Student: Which surface of the target does this binder cover?

Tutor: A patch of loops and strands on endonuclease YncB, a thermonuclease family protein from Sphingomonadales. Every structure and binding effect we discuss is computed, not measured.

Student: The target sequence is: MKKWTCLLAATLGFAAPLAIPDGSFASSPLPDTARARFDVCAPGPRVTCVVDGDTFWLEGTKIRIADINTPETSQPGCAAEAELGKRATRRLVELLNAGPFALEANGRETDRYGRALRVVTRKGRSLGAILEAEGLAEHWKGRRSDWCA

The starting minibinder, 81 residues long, is: MTYIERMMEAHGLSPEALIAFFRRFAAAESPEARALVERYIAAGMGPDDFQDLYDDLRDEPGVDREAFRRRFREFARRLSQ

The first round makes L18V in the binder's second helix. The starting design has no reliable pose, so Leu18's contacts are unknown. Weaker or stronger?

Tutor: Far stronger in the prediction, and this becomes the reference, the best design so far, on which new mutations are made. Val18 makes no lasting target contact, so the smaller side chain may act indirectly, through helix packing.

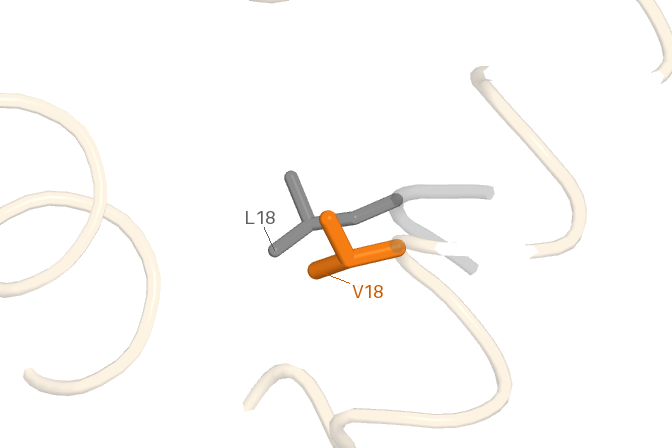
Close-up of L18V, old side chain gray and new orange; target residues, otherwise blue, are too distant to appear. These views use one predicted model apiece and draw its polar contacts as dashes; the text counts only contacts that most of the models share.

Student: Binder Thr2, in a loop, grazes target Arg115, and Tyr3, in the first helix, rests on target Gln75. Do T2V and Y3R undermine what the reference does well?

Tutor: Yes, predicted binding is far worse, with no dependable pose. Arginine may be unwelcome near the target's own arginines, but the two mutations cannot be judged separately.

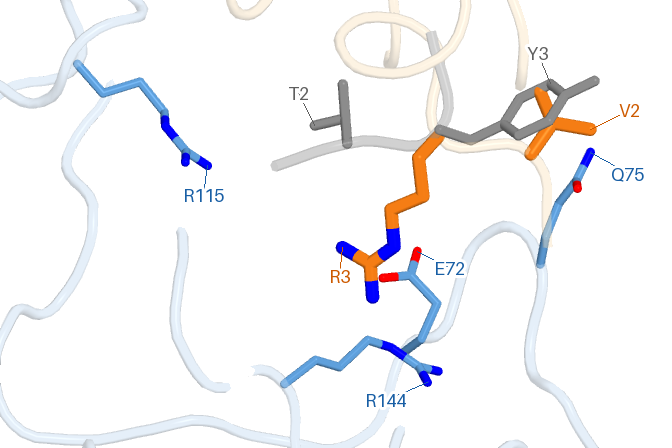
T2V and Y3R, with target Glu72, Gln75, Arg115 and Arg144.

Student: Arg39, in the binder's third helix, lies against target Pro45, while Asp49, in the fourth, brushes target Trp57. Is my colleague right that R39I with D49Y binds more poorly?

Tutor: Yes, much more poorly, as modelled. No clear binding mode emerges. Either losing arginine's long packing surface or adding tyrosine's bulk could be responsible.

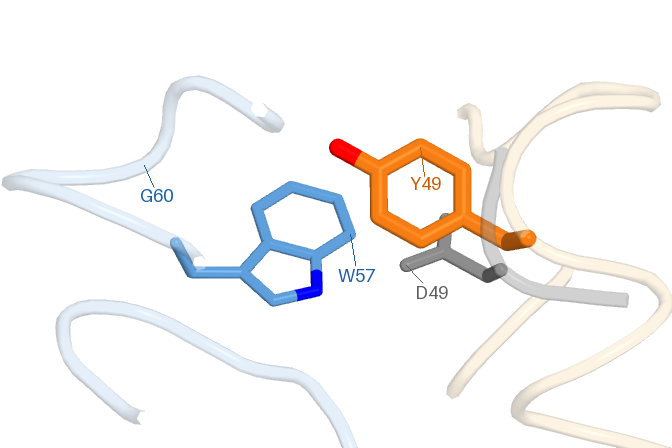
D49Y, with target Trp57 and Gly60.

Student: Binder Tyr40, in the third helix, sits on target Gly44 and Pro45 and hydrogen bonds to Arg46 and the Gly44 backbone. Does Y40W give better affinity?

Tutor: No, poorer predicted affinity. Tryptophan touches all three residues but makes neither hydrogen bond. Binder Arg39 also loses its contact with target Pro45, Asp48 its backbone hydrogen bond to target Lys62, and Asp52 its salt bridge to target Arg46. The larger ring, lacking a hydroxyl, probably shifts the surrounding interface.

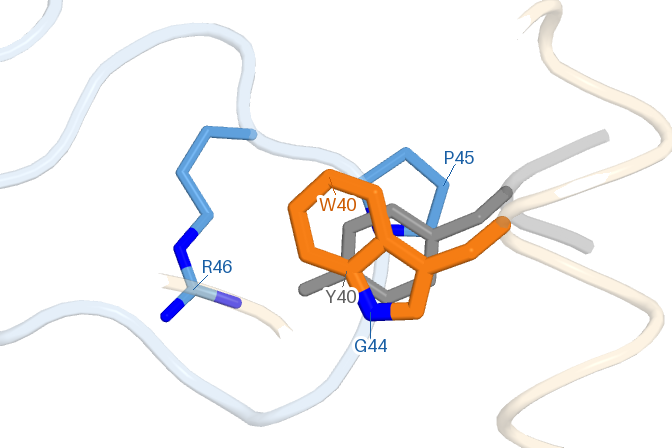
Y40W, with target Gly44, Pro45 and Arg46.

Student: Arg58, in the binder's fourth helix, hydrogen bonds to the side chain and backbone of target Ser74. Does R58M push affinity up or down?

Tutor: Sharply down, the prediction says, and the binder's placement becomes uncertain. Methionine keeps much of the length but has no side-chain donors, which this loop seems to need.

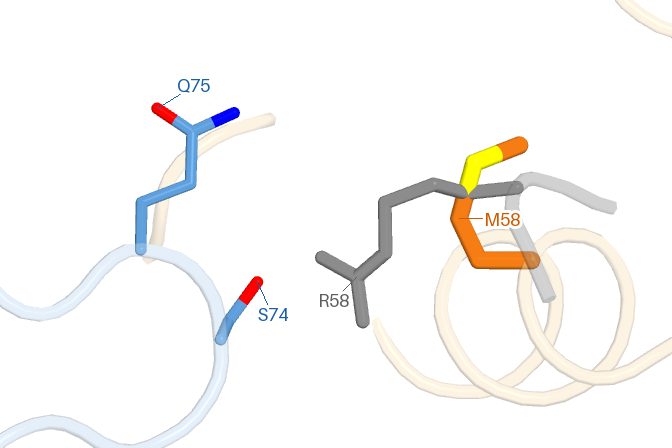
R58M, with target Ser74 and Gln75.

Student: Binder Glu5, in the first helix, leans on target Tyr113, and Tyr40 holds the target's Gly44 loop. How would you characterise the impact of E5F with Y40P on the bound state?

Tutor: It is predicted to be greatly destabilised, leaving no convincing pose. Proline removes tyrosine's ring and hydroxyl and may kink the helix, though the phenylalanine could contribute too.

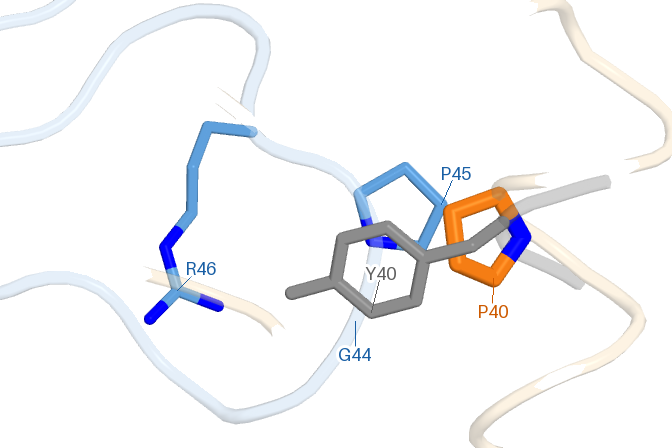
Y40P, with target Gly44, Pro45 and Arg46.

Student: Ala43, in the binder's third helix, nestles against target Pro45. Weaker or stronger with A43G?

Tutor: Far weaker, as computed, and without a settled pose. Glycine removes the methyl group that meets the proline ring and also tends to loosen helices. Both effects may matter.

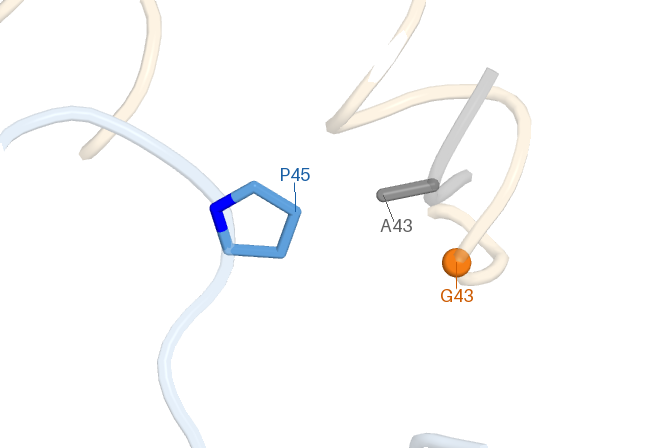
A43G, with target Pro45.

Student: Back to binder Tyr40, with its packing and hydrogen bonds on that loop. Does Y40L undermine the reference?

Tutor: Yes, severely in the prediction, which cannot place the binder reliably. Leucine suits a helix and is hydrophobic, but that appears insufficient. Taken with tryptophan, it suggests that the site favors tyrosine's particular shape and hydroxyl.

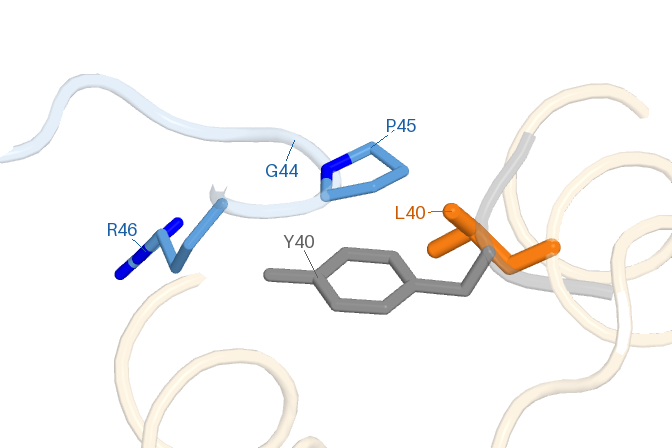
Y40L, with target Gly44, Pro45 and Arg46.

Student: Binder Leu36, also in the third helix, only skims target Pro43 and Gly44. My colleague thinks L36A binds more poorly. Is that true?

Tutor: Yes, expected binding falls steeply, and no trustworthy pose remains. Such light contacts hardly explain it. Leucine may instead support the binder's own fold.

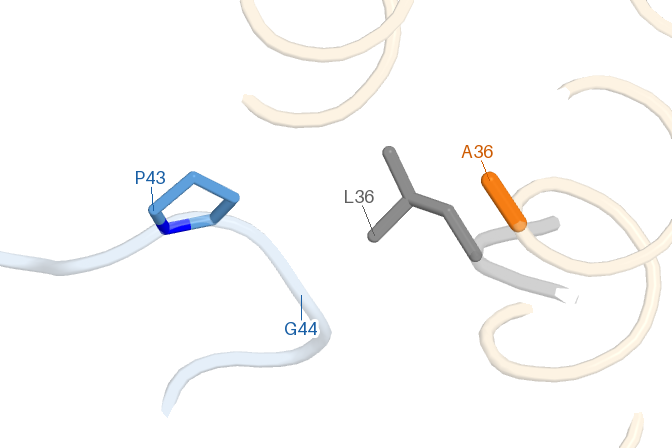
L36A, with target Pro43 and Gly44.

Student: Asp52, in the binder's fourth helix, presses against target Arg46, forms salt bridges with it and Lys62, and hydrogen bonds to target Trp57. Does D52W improve affinity?

Tutor: No, modelled affinity is far poorer, with no well-defined complex. A small carboxylate suits a spot between two positive side chains. Tryptophan removes the charge and probably crowds them.

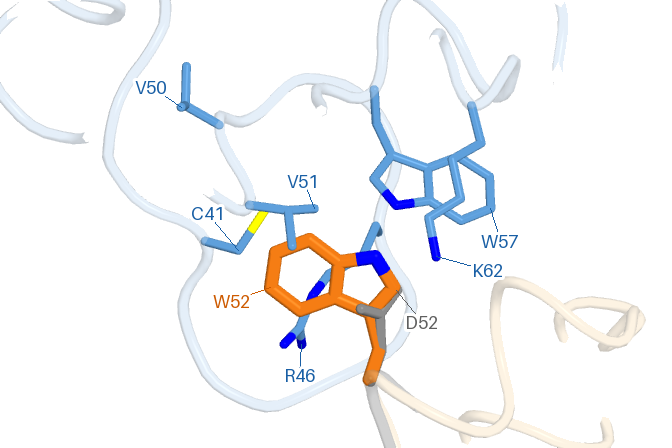
D52W, with target residues including Arg46, Trp57 and Lys62.

Student: One turn along, binder Asp56 touches target Pro43, hydrogen bonds to the Gly44 backbone and pairs with Arg46. Does D56E move affinity up or down?

Tutor: Far down, by prediction, and the pose becomes doubtful. The charge is unchanged, so geometry is the likely cause: one extra methylene may carry the carboxylate past its partners.

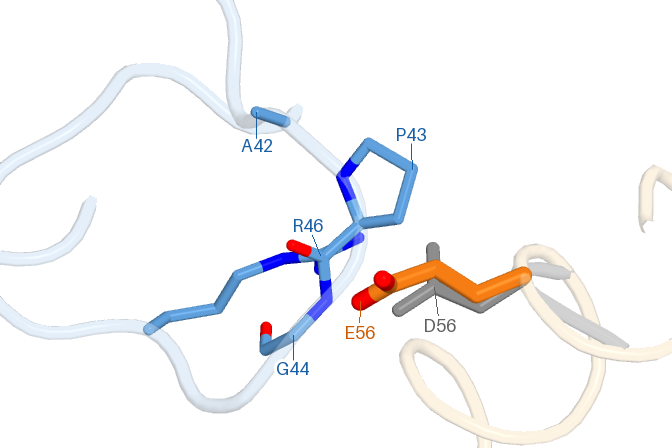
D56E, with target Ala42, Pro43, Gly44 and Arg46.

Student: Glu9, in the binder's first helix, forms a salt bridge with target Arg112. What does E9A do to the bound state?

Tutor: The modelled bound state is strongly destabilised, with no secure placement. Alanine cannot pair with arginine, which suggests that the bridge helps anchor this helix.

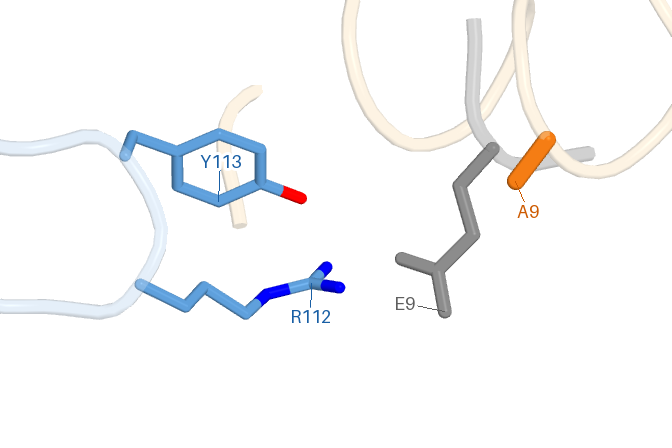
E9A, with target Arg112 and Tyr113.

Student: Arg69, in the binder's fifth helix, just reaches target Gln75. Weaker or stronger with R69T?

Tutor: Stronger, as predicted, so R69T joins L18V in the reference. Thr69 also only grazes Gln75, and binder Arg6 now sits near target Arg144, a like charge. These contacts do not explain the gain.

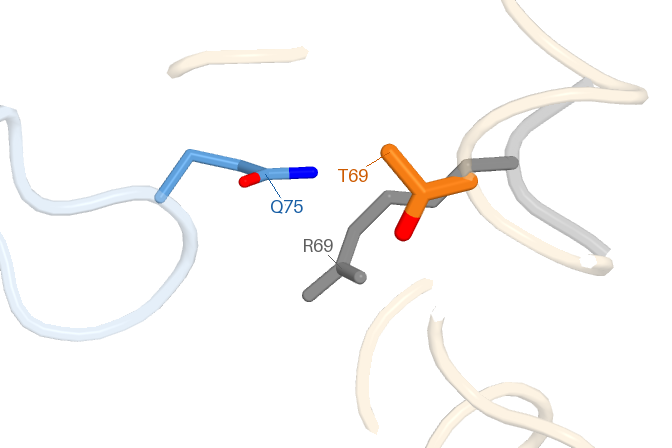
R69T, with target Gln75.

Student: In this reference, binder Glu5 lies on target Tyr113 and forms a salt bridge with Arg115. Does E5P undermine that design?

Tutor: Yes, computed binding is far worse, and no pose is credible. Proline cannot make the salt bridge and may also distort the first helix.

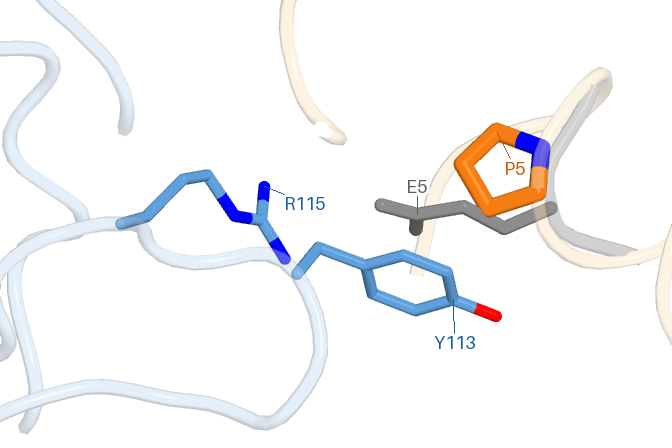
E5P, with target Tyr113 and Arg115.

Student: Binder Glu9 still pairs with target Arg112. Is my colleague right to expect poorer binding from E9G?

Tutor: Yes, far poorer in the prediction. There is a pose, but Gly9 has no stable target contact. Binder Asp48 gains packing against target Trp57, while Asp52 loses its hydrogen bond there. Binder Arg39 leaves target Pro45, and Arg6 is no longer near target Arg144. Since alanine also fares badly, the missing salt bridge is the likely common cause.

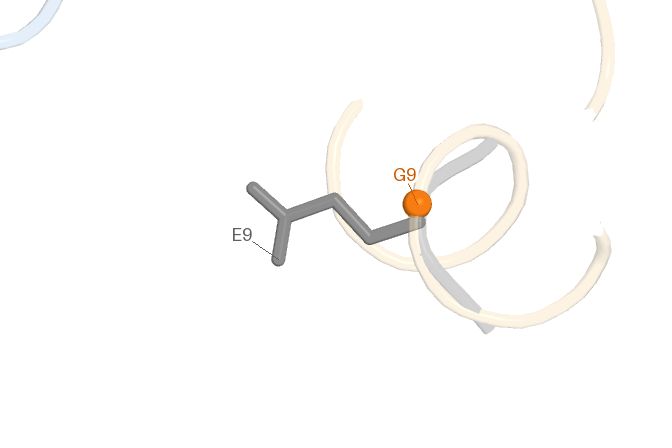
E9G, with no target residue near enough to draw.

Student: Consider binder Glu5 again, against target Tyr113 and Arg115. Does E5K give better affinity than the reference?

Tutor: No, much poorer predicted affinity, and the pose is unresolved. Lysine is comfortable in helices, so the likelier problem is a positive charge facing Arg115.

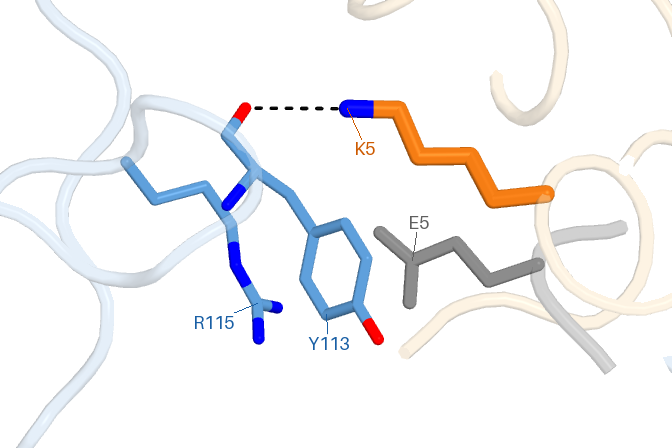
E5K, with target Tyr113 and Arg115.

Student: Binder Tyr3 rests on target Gln75, and Asp48, in the fourth helix, hydrogen bonds through its backbone to target Lys62. Do Y3L and D48Q together push affinity up or down?

Tutor: Up, as modelled, and both enter the reference. Leu3 only brushes Gln75. Gln48 keeps the backbone bond, packs against target Trp57 and Lys62, and adds a backbone-to-backbone hydrogen bond with target Tyr113. Binder Arg6 also moves clear of target Arg144. Glutamine's longer reach plausibly helps, but neither mutation is tested alone.

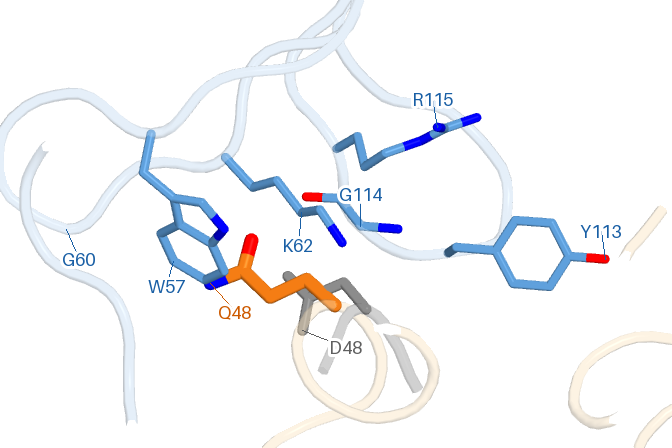
D48Q, with target residues including Trp57, Lys62 and Tyr113.

Student: Binder Asp52 engages target Arg46, Trp57 and Lys62, while Asp56 engages target Pro43, Gly44 and Arg46. How do D52A and D56E affect the bound state?

Tutor: They greatly destabilise it in the prediction, leaving no reliable arrangement. Alanine removes a carboxylate and glutamate probably misplaces another. D56E is already damaging alone on an earlier reference, so alanine's share is unknown.

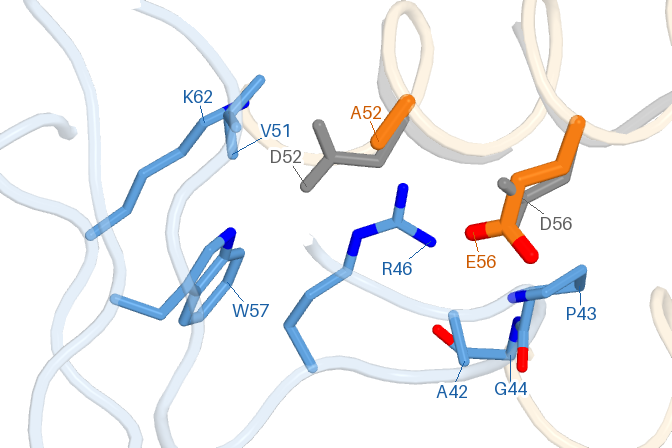
D52A and D56E, with target residues including Gly44, Arg46, Trp57 and Lys62.

Student: Binder Leu3 makes only glancing contact with target Gln75. Weaker or stronger with L3H?

Tutor: Stronger, by prediction, making this the new reference. His3 both packs against Gln75 and hydrogen bonds to it, although binder Arg6 is again near target Arg144. A polar ring probably suits the glutamine amide better than leucine does.

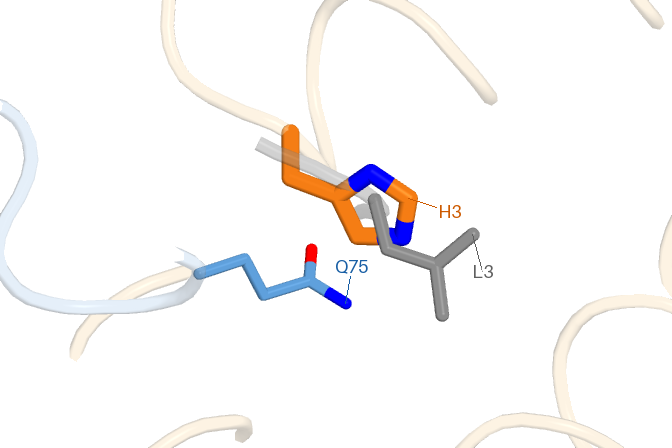
L3H, with target Gln75.

Student: Which design is best overall?

Tutor: That one, which is predicted to bind far better than the start. It carries L18V, D48Q, R69T and, by way of leucine, Y3H.

Its sequence is: MTHIERMMEAHGLSPEAVIAFFRRFAAAESPEARALVERYIAAGMGPQDFQDLYDDLRDEPGVDREAFTRRFREFARRLSQ

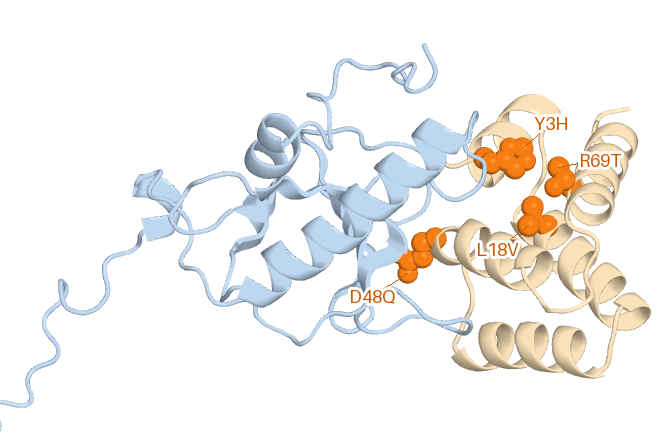
The final complex, target pale blue and binder pale orange, with side chains that differ from the start as orange spheres.

Student: So what does this target want from a binder?

Tutor: The predictions favor well-placed acids facing its positive residues: Asp52 between target Arg46 and Lys62, a short Asp56 at target Arg46, Glu5 at target Arg115, and Glu9 at target Arg112. Around target Pro45 they favor close packing from binder Arg39, Ala43 and Tyr40, whose hydroxyl appears important too.

Polar partners complete the modelled interface: binder Arg58, alongside the untested Gln51 and Asp55, at target Ser74; His3 at target Gln75; and Gln48 against target Trp57, Lys62 and Tyr113. Binder Val18, Leu36 and Thr69 are favored despite little or no direct contact.

The predictions argue against removing or reversing those acidic charges, lengthening Asp56, replacing Tyr40, stripping the donors from Arg58, and putting glycine or proline at the helical contact positions tried here.